The binder covers a largely hydrophobic stretch of β-strands and adjoining loops on a DUF4488 domain-containing protein from Flavobacterium. It is a 63-residue minibinder that lays its second and third helices across this surface, while its C-terminal tail reaches a neighboring patch of nonpolar and charged side chains.

Target sequence: MKKNIPFLLLFFICSVLPPINAQSNIKNKTNLLEGIWLFKGQKTSDKPEMGFVPMNTGVLKIISSDGKFTNFTPNPYKIIIGTDGIGHIESDSIYIESVKHSVIPSLIGKDNRLIYKLRDNFLYLKFFLEKNALNQDVNIWIEEVWEKAQMPHQYFSETIK

Starting binder: MELTIEEIIEELKKIMGDNGIKQIKQLLSQNLSDEQLKIVLSIILEAVKSGPKKNPSYIFFIR

Co-folded model of the target and the binder:
């Protein structure tokens, strides 16, 4: 069958691959979300009349250079982990979080597909949540706003006097 | 005055104890730059000094 022999020849031609460059470009796009992020609030589809609700929960999101992400809340007694796992950018608008641990049981072991937008120092994330932390059906769209953390003195030191 | 990473860790140990520091070190075993590590540790220290947040209903929608 000619496909066997032409397929092997096409395999040799594909050994001169641009995919190595494409993989490098994908890794560079994943670095776009790298940082320390402060949760600023959310909008939920079950309460459209409220719009965006500012929140001061103290929740942080770390996205490290290797794509590991961790959402957590510090308090005086312990660190409370919300969700963690590995994330990657799939496209210019889709960010995927492969969840390893979560306080929301329905997310564990699944890929959470988030629509993302970066604007200035803000990360906007939108996703569909089927179930809450008590494993009850909610079936809502959630929009989150995160602000990139800066050293406070660096921001204010330029405005002293 | 700006604290060093070591000084921030010492202040956190005073507040959270050895178990709290163990949790923080495990959390921060991620691949962070020294600048990122200092930023996140400074924010953790501020949050821990401010005490627990009083609005738990919002936690159910944060993942």
């Amino acid at each position: 069958m000619k496909k066997n022999i032409p397929f092997l020849l096409l395999f040799f031609i594909c050994s001169v691959l641009p995919p190595i460059n494409a993989q490098s470009n994908i890794k560079n796009k994943t670095n776009l979300l790298e940082g320390i992020w402060l949760f600023k609030g959310q909008k939920t589809s079950d309460k459209p009349e409220m719009g965006f609700v500012p929140m001061n929960t103290g929740v942080l999101k770390i996205i490290s250079s290797d794509g590991k992400f961790t959402n957590f809340t510090p308090n005086p007694y312990k660190i409370i982990i919300g969700t963690d796992g590995i994330g990657h950018i799939e496209s210019d608008s889709i960010y995927i979080e492969s969840v390893k641990h979560s306080v929301i049981p329905s997310l564990i072991g699944k890929d959470n597909r988030l629509i993302y937008k970066l604007r200035d120092n803000f990360l906007y994330l939108k996703f569909f949540l089927e179930k809450n932390a008590l494993n009850q059906d909610v079936n809502i769209w959630i929009e989150e706003v995160w602000e990139k953390a800066q050293m406070p003195h660096q921001y204010f030191s330029e405005t002293i006097k | 005055m700006e604290l060093t990473i070591e000084e921030i860790i010492e202040e956190l140990k005073k507040i959270m104890g050895d178990n709290g520091i163990k949790q923080i070190k495990q959390l921060l075993s991620q691949n962070l730059s020294d600048e990122q590590l200092k930023i996140v540790l400074s924010i953790i220290l501020e949050a821990v000094k401010s005490g627990p947040k009083k609005n738990p209903s919002y936690i159910f929608f944060i993942r």

All structures here are computed models, and every effect on binding is predicted from them rather than measured. Each step is compared with the baseline, the best design so far. Residues belong to the binder unless labeled as the target's.

## Step 1: L32M, V40I, K53L

Together, L32M, V40I and K53L score below the baseline. I40 keeps the valine's contacts and adds target F72, but M32 gives up target I62 and S64, and L53 loses target T57. The losses in the loops may outweigh the gain on the helix.

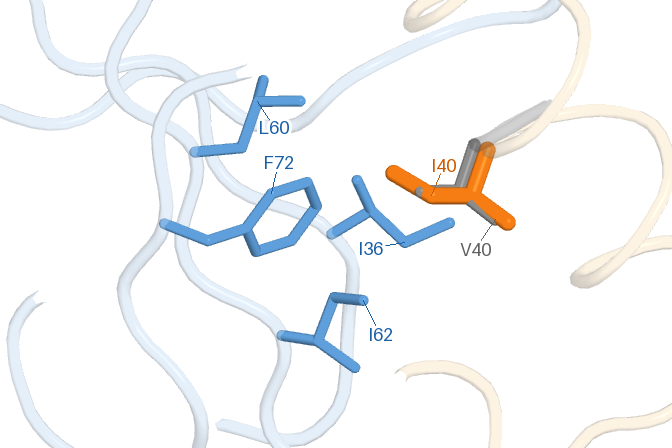
V40I, with the old side chain in gray, the new one in orange, and target I36, L60, I62 and F72 in blue. Here and below, any dashes link polar atoms that lie close in one sampled model; a bond that most other predictions lack is treated as absent in the text.

## Step 2: I24T, I43Y, K49Q

With I24T, I43Y and K49Q, the design scores about level with the baseline, which stays in place. On helix 3, Y43 adds packing and a hydrogen bond to the backbone of target Q150, and Q49 hydrogen-bonds to target Y155. The smaller T24 only grazes target I79, possibly offsetting these gains.

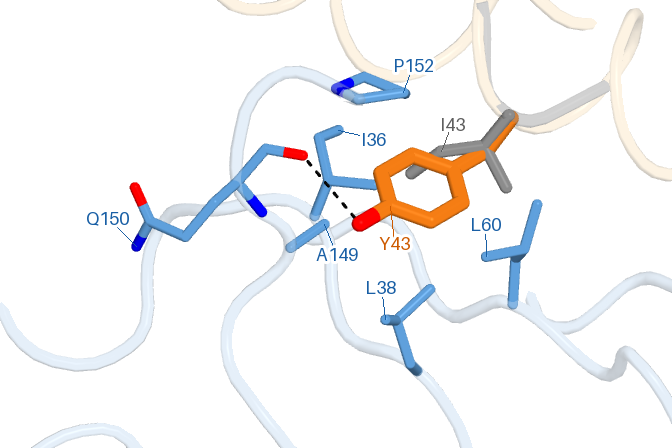
I43Y among target L38, L60, A149, Q150 and P152.

## Step 3: E2V, K38R, R63W

The substitutions E2V, K38R and R63W score below the baseline. At the tail's tip, R63 forms salt bridges with target E97 and E144, whereas the uncharged tryptophan finds no lasting partner. Nearby F61 also loses packing, suggesting that the arginine helps hold the tail down. Elsewhere, V2 leaves target H153 and R38 gains target M151.

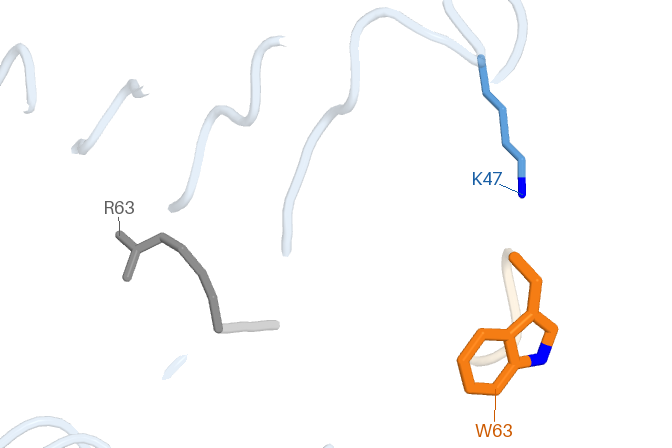
R63W near target K47, with the old binder laid onto the new pose.

## Step 4: V40I, I44M, R63Y

Combining V40I, I44M and R63Y puts the score below the baseline. Helix 3 gains contacts, with I40 reaching target F72 and M44 reaching target I79. Y63 rests against target T83, I104 and F127 but cannot replace the salt bridges, a likely source of the decline.

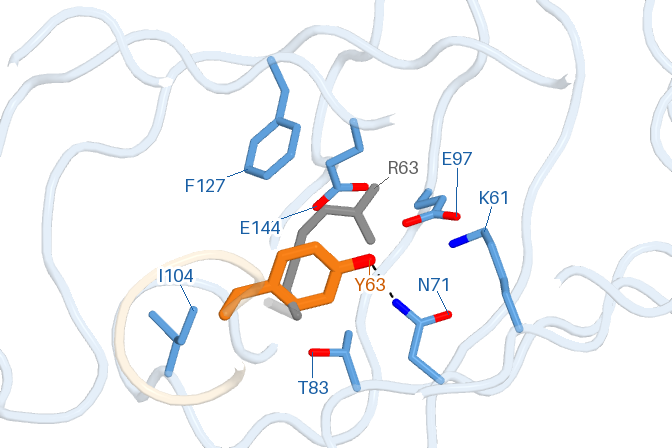
R63Y with target T83, E97, I104, F127 and E144.

## Step 5: L27F, I43L, K53L

The variant carrying L27F, I43L and K53L scores far below the baseline. On helix 2, F27 leaves target T70 and F72 for target I79 and I81, perhaps because its ring does not fit the leucine's site. L43 loses target L38, and L53 makes only faint contact. The individual costs cannot be separated.

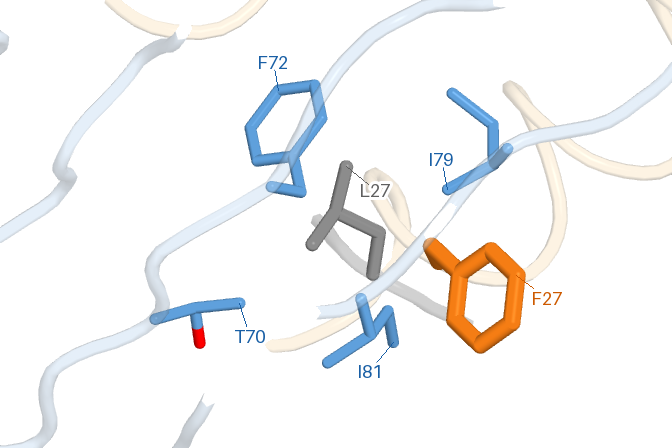
L27F beside target T70, F72, I79 and I81.

## Step 6: L27I, P52K, F60D

L27I, P52K and F60D leave the score essentially unchanged and are not kept. Unlike phenylalanine, I27 retains target T70 and F72 while adding target I79 and I81, so an aliphatic side chain seems to suit this site. K52 loses the proline's contact with target P76, and D60 merely brushes target N132.

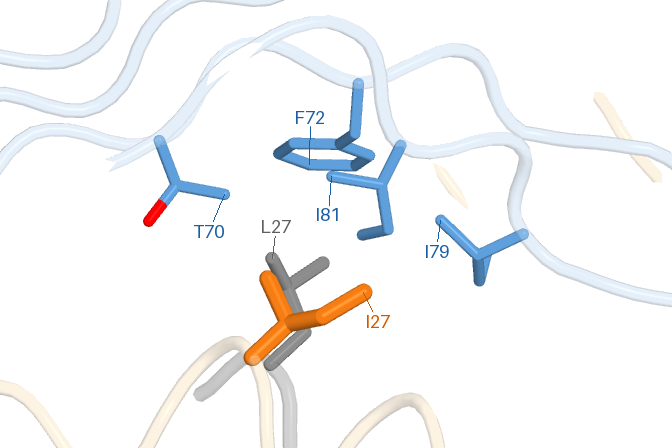
L27I beside target T70, F72, I79 and I81.

## Step 7: I24E, P52E, F61A

After I24E, P52E and F61A, the design scores below the baseline. All three remove nonpolar contact. Alanine is too short to reach target L129, I140 and I142 as F61 does, and the glutamates scarcely meet target I79 and P76. Reduced hydrophobic burial is a plausible common cause.

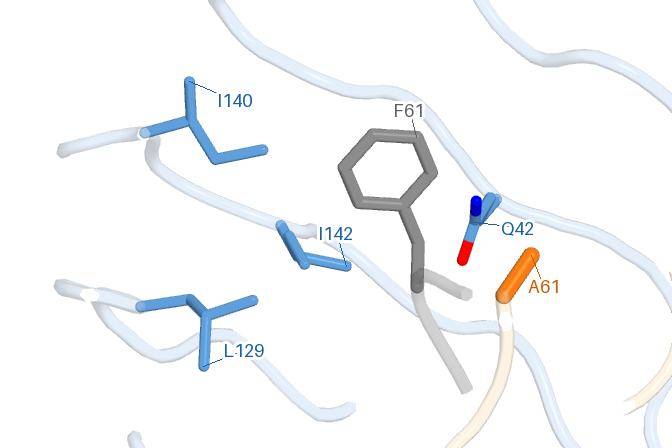
F61A with target Q42, L129, I140 and I142.

## Step 8: I24S, S42Y, K53Q

The set I24S, S42Y and K53Q scores below the baseline. Y42 gains packing against target M151 and P152, but Q53 loses target T57. Small, polar S24 nearly lets go of target I79, and neighboring Q23 loses both its packing and its hydrogen bond there, which may loosen helix 2.

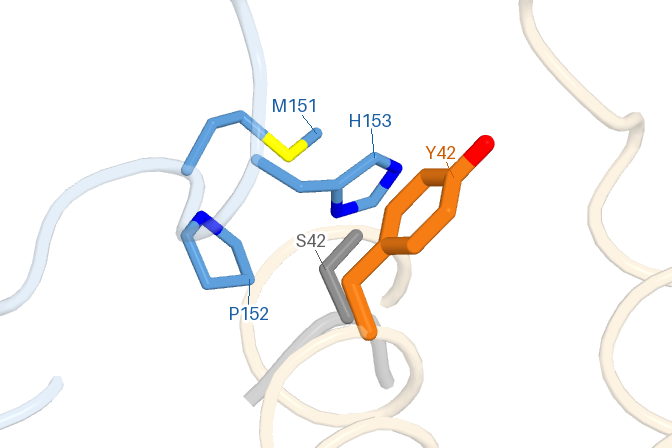
S42Y next to target M151, P152 and H153.

## Step 9: L32V, S42R, R63Y

Introducing L32V, S42R and R63Y drops the score far below the baseline. R42 gains target P152, but V32 loses target S64 and I43 loses target L38. Y63 lies against target G82 and T83, without the salt bridges. Their loss probably contributes, as in steps 3 and 4.

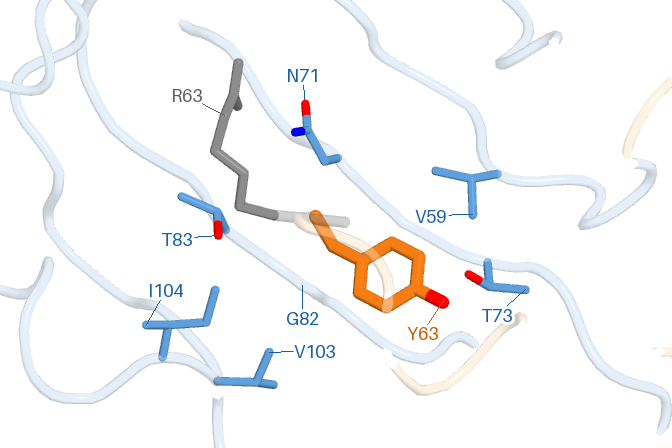
R63Y near target N71, G82, T83 and I104.

## Step 10: Q30E, Q36D, Y58F

With Q30E, Q36D and Y58F, the score falls far below the baseline. E30 loses the glutamine's packing with target K68 and hydrogen bond to target T70. D36 trades a hydrogen bond to target E34 for contact with target I36, while F58 gains target V53 and M55. The lost hydrogen bonds may matter, but the contacts do not clearly explain so large a fall.

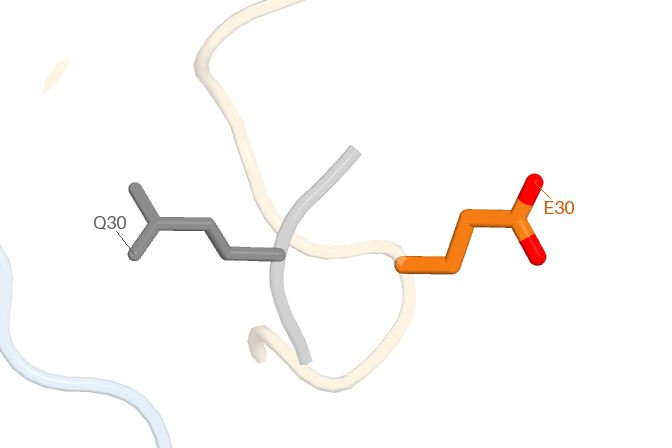
Q30E, with the old binder laid onto the new pose.

## Step 11: I43Y, I59G, F61V

Together, I43Y, I59G and F61V score above the baseline, and all three are carried forward. Y43 keeps target L38 and L60, adds target A149 and hydrogen-bonds to the backbone of target Q150. G59 makes a new backbone hydrogen bond to target K47, perhaps helped by glycine's flexibility. V61 loses target I140 but, unlike alanine, still reaches target L129 and I142. Since I43Y also appears in the neutral step 2, it cannot take the credit alone.

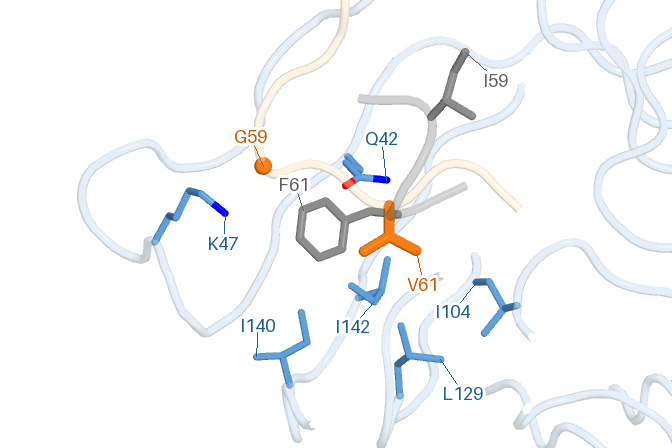
F61V and I59G with target Q42, K47, L129, I140 and I142.

## Step 12: Q36D, E46L, A47I

Adding Q36D, E46L and A47I lifts the score above the baseline, and this design replaces it. On helix 3, L46 meets target Y155, where the glutamate had no stable contact. I47 extends the alanine's contact with target P74 to target G58 and L60. The added nonpolar packing probably outweighs any cost of placing D36 near the like-charged target E34.

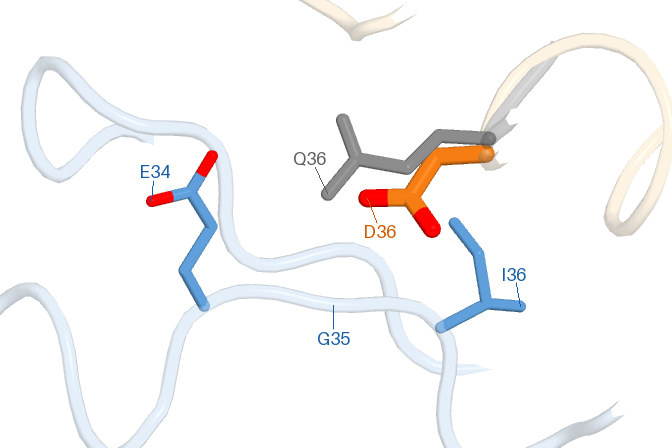
Q36D beside target E34, G35 and I36.

## Step 13: N31T, L32I, K53L

The loop substitutions N31T, L32I and K53L score on a par with the baseline and are not adopted. T31 maintains hydrogen bonding to target S65 through its backbone, I32 settles against target S64, and position 53 moves from target N56 to target T57. These look like roughly even exchanges.

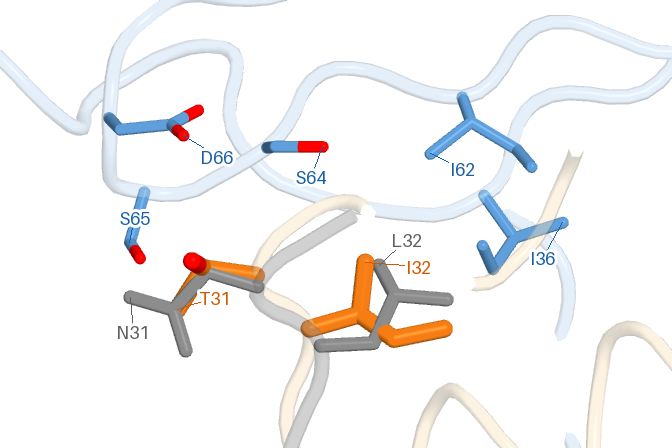
N31T and L32I near target I62, S64, S65 and D66.

## Step 14: I47E, V48L, I62L

I47E, V48L and I62L bring the score below the baseline. L48 keeps the valine's partners, and binder L62 keeps target F39 while adding target T57. E47 loses target L60 and puts a charge against a nonpolar surface, making it the likeliest cause, although helix 1 also loses target P76.

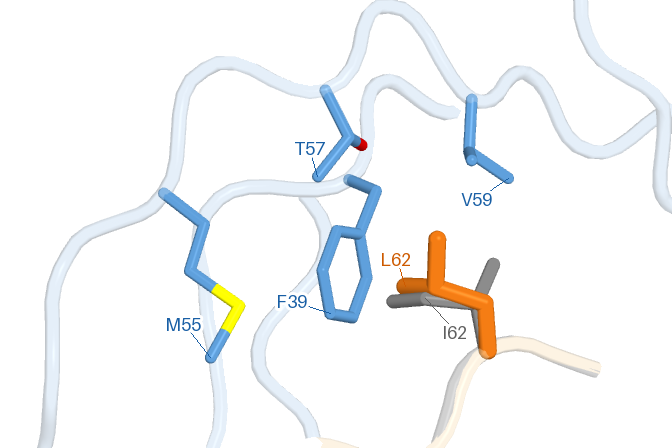
Binder I62L with target F39, M55, T57 and V59.

## Step 15: I47K, V48A, I62S

The combination of I47K, V48A and I62S scores far below the baseline. K47 retains only target P74, A48 nearly withdraws from target P74 through P76, and S62 leaves target F39. The tail also loses the hydrogen bond made by G59. Stripping hydrophobic contact from both helix and tail may account for the large drop.

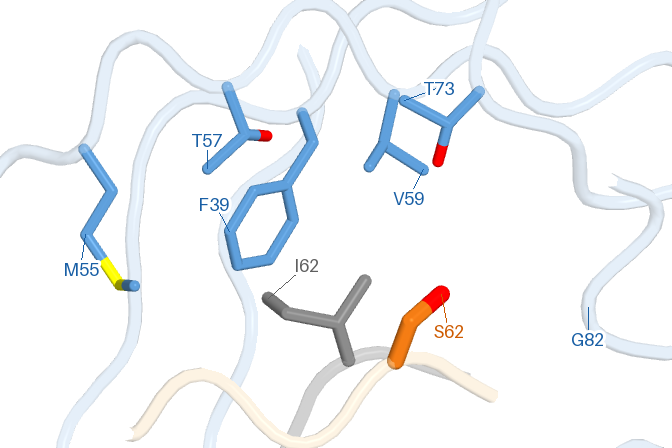
Binder I62S with target F39, T57, V59 and G82.

## Step 16: E2D, Q30M, N31P

With E2D, Q30M and N31P, the score holds about steady and the baseline is retained. Hydrogen bonds to target T70 and S65 give way to packing, M30 against target I62 and S64, and P31 against target S64 and D66. D2 remains peripheral. The loop at 30 and 31 apparently accepts either kind of contact.

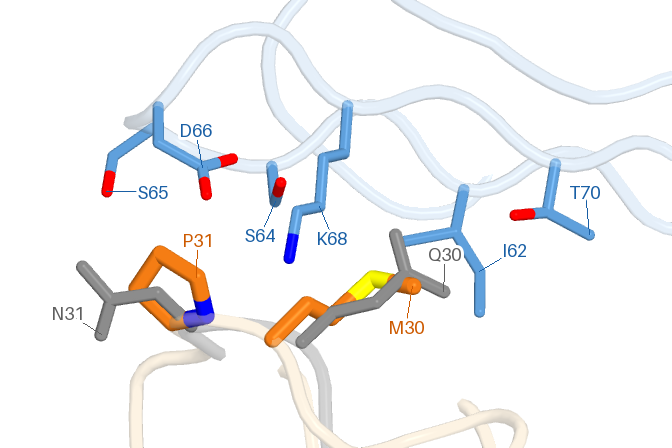
Q30M and N31P among target I62, S64, S65, D66 and T70.

## Step 17: I39F, V40L, G59Q

The substitutions I39F, V40L and G59Q score far below the baseline. F39 loses target I36 and Q150, and although L40 gains target F72, L27 loses target I62 and T70. The extra bulk on helix 3 may crowd the interface. In the tail, Q59 lacks the glycine's hydrogen bond to target K47.

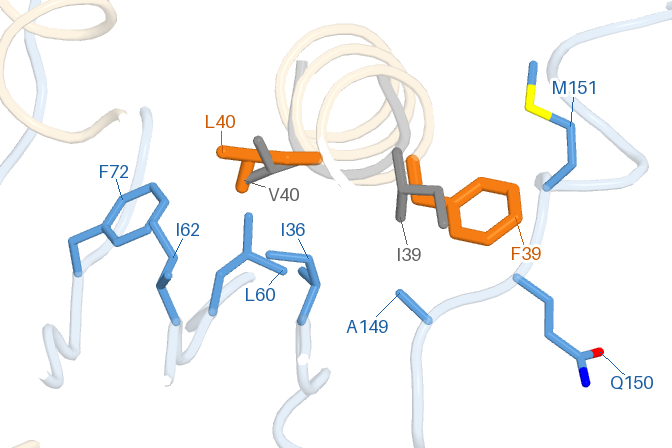
I39F and V40L with target I36, I62, F72, A149 and M151.

## Step 18: L27Q, S42R, Y43D

A design with L27Q, S42R and Y43D scores far below the baseline. The binder shifts on the target. D43 loses all the tyrosine's partners and meets target F156 instead, while R42 leaves the surface. Q27 forms new hydrogen bonds, including to target S64 and T70, but these apparently cannot repay the lost hydrophobic packing.

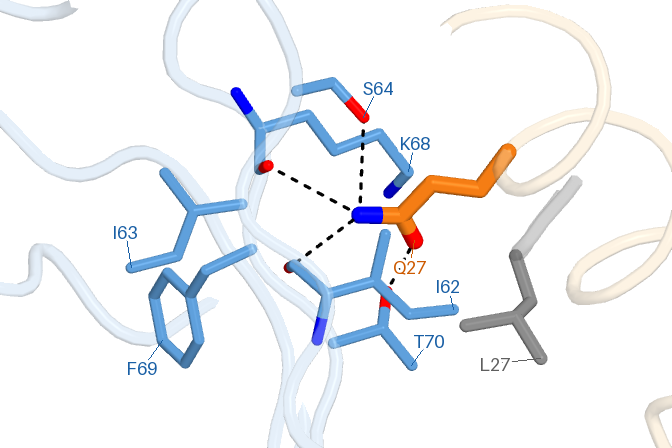
L27Q near target I62, S64, K68 and T70, with the old binder laid onto the new pose.

## Step 19: E2D, Q23M, Y43F

E2D, Q23M and Y43F score about the same as the baseline and are not kept. D2 stays at the margin. M23 and F43 preserve their predecessors' packing but lose hydrogen bonds to the backbones of target I79 and Q150, respectively. This suggests that the ring at position 43 matters more than its hydroxyl.

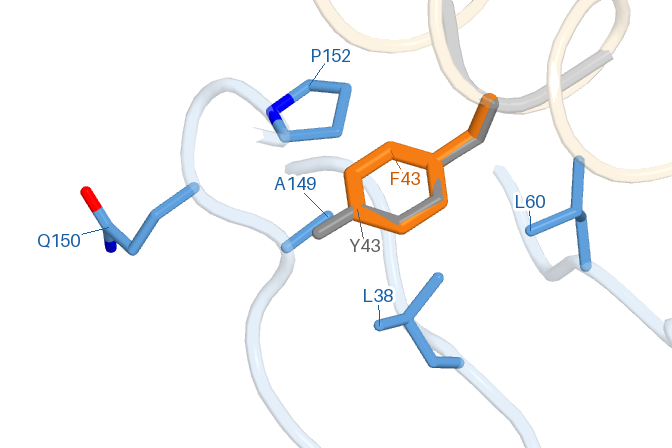
Y43F among target L38, L60, A149, Q150 and P152.

## The resulting design and what the target favors

The best design is that of step 12. It carries Q36D, I43Y, E46L, A47I, I59G and F61V, scores above the starting binder, and has a confidently predicted interface.

Final binder: MELTIEEIIEELKKIMGDNGIKQIKQLLSQNLSDEDLKIVLSYILLIVKSGPKKNPSYGFVIR

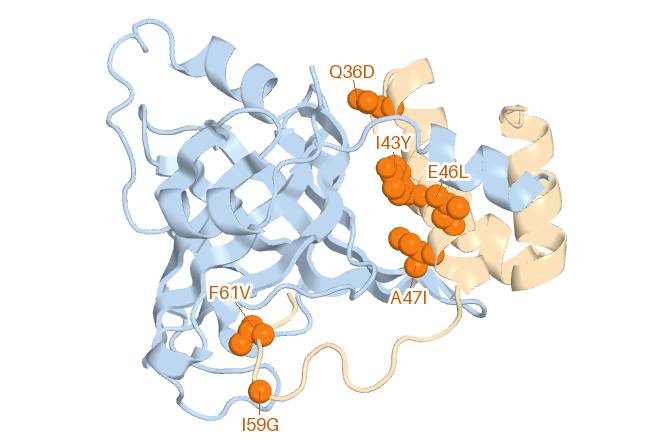
The final complex, with the target in pale blue, the binder in pale orange, and side chains that differ from the start as orange spheres.

Because the substitutions come in groups, preferences at single positions are inferences. The predictions chiefly favor a continuous, closely fitted hydrophobic face on helix 3. I39 and V40 cover target I36, tyrosine or phenylalanine at 43 lies against target L38, L60 and A149, and aliphatic residues at 44 and 46 through 48 extend the face toward target P74 and Y155. On helix 2, they favor leucine or isoleucine at 27 against target T70 and F72, with positions 23 and 24 maintaining contact with target I79.

In the tail, the predictions favor glycine at 59, nonpolar side chains larger than alanine at 61 and 62, and arginine at 63 to pair with target E97 and E144. The loop at 30 and 31 can offer either hydrogen bonds or packing. The changes to avoid are those that accompany lower scores: a charge at 43 or 47, glutamate at 30, phenylalanine or glutamine at 27, extra bulk at 39 and 40, and an aromatic ring in place of the terminal arginine.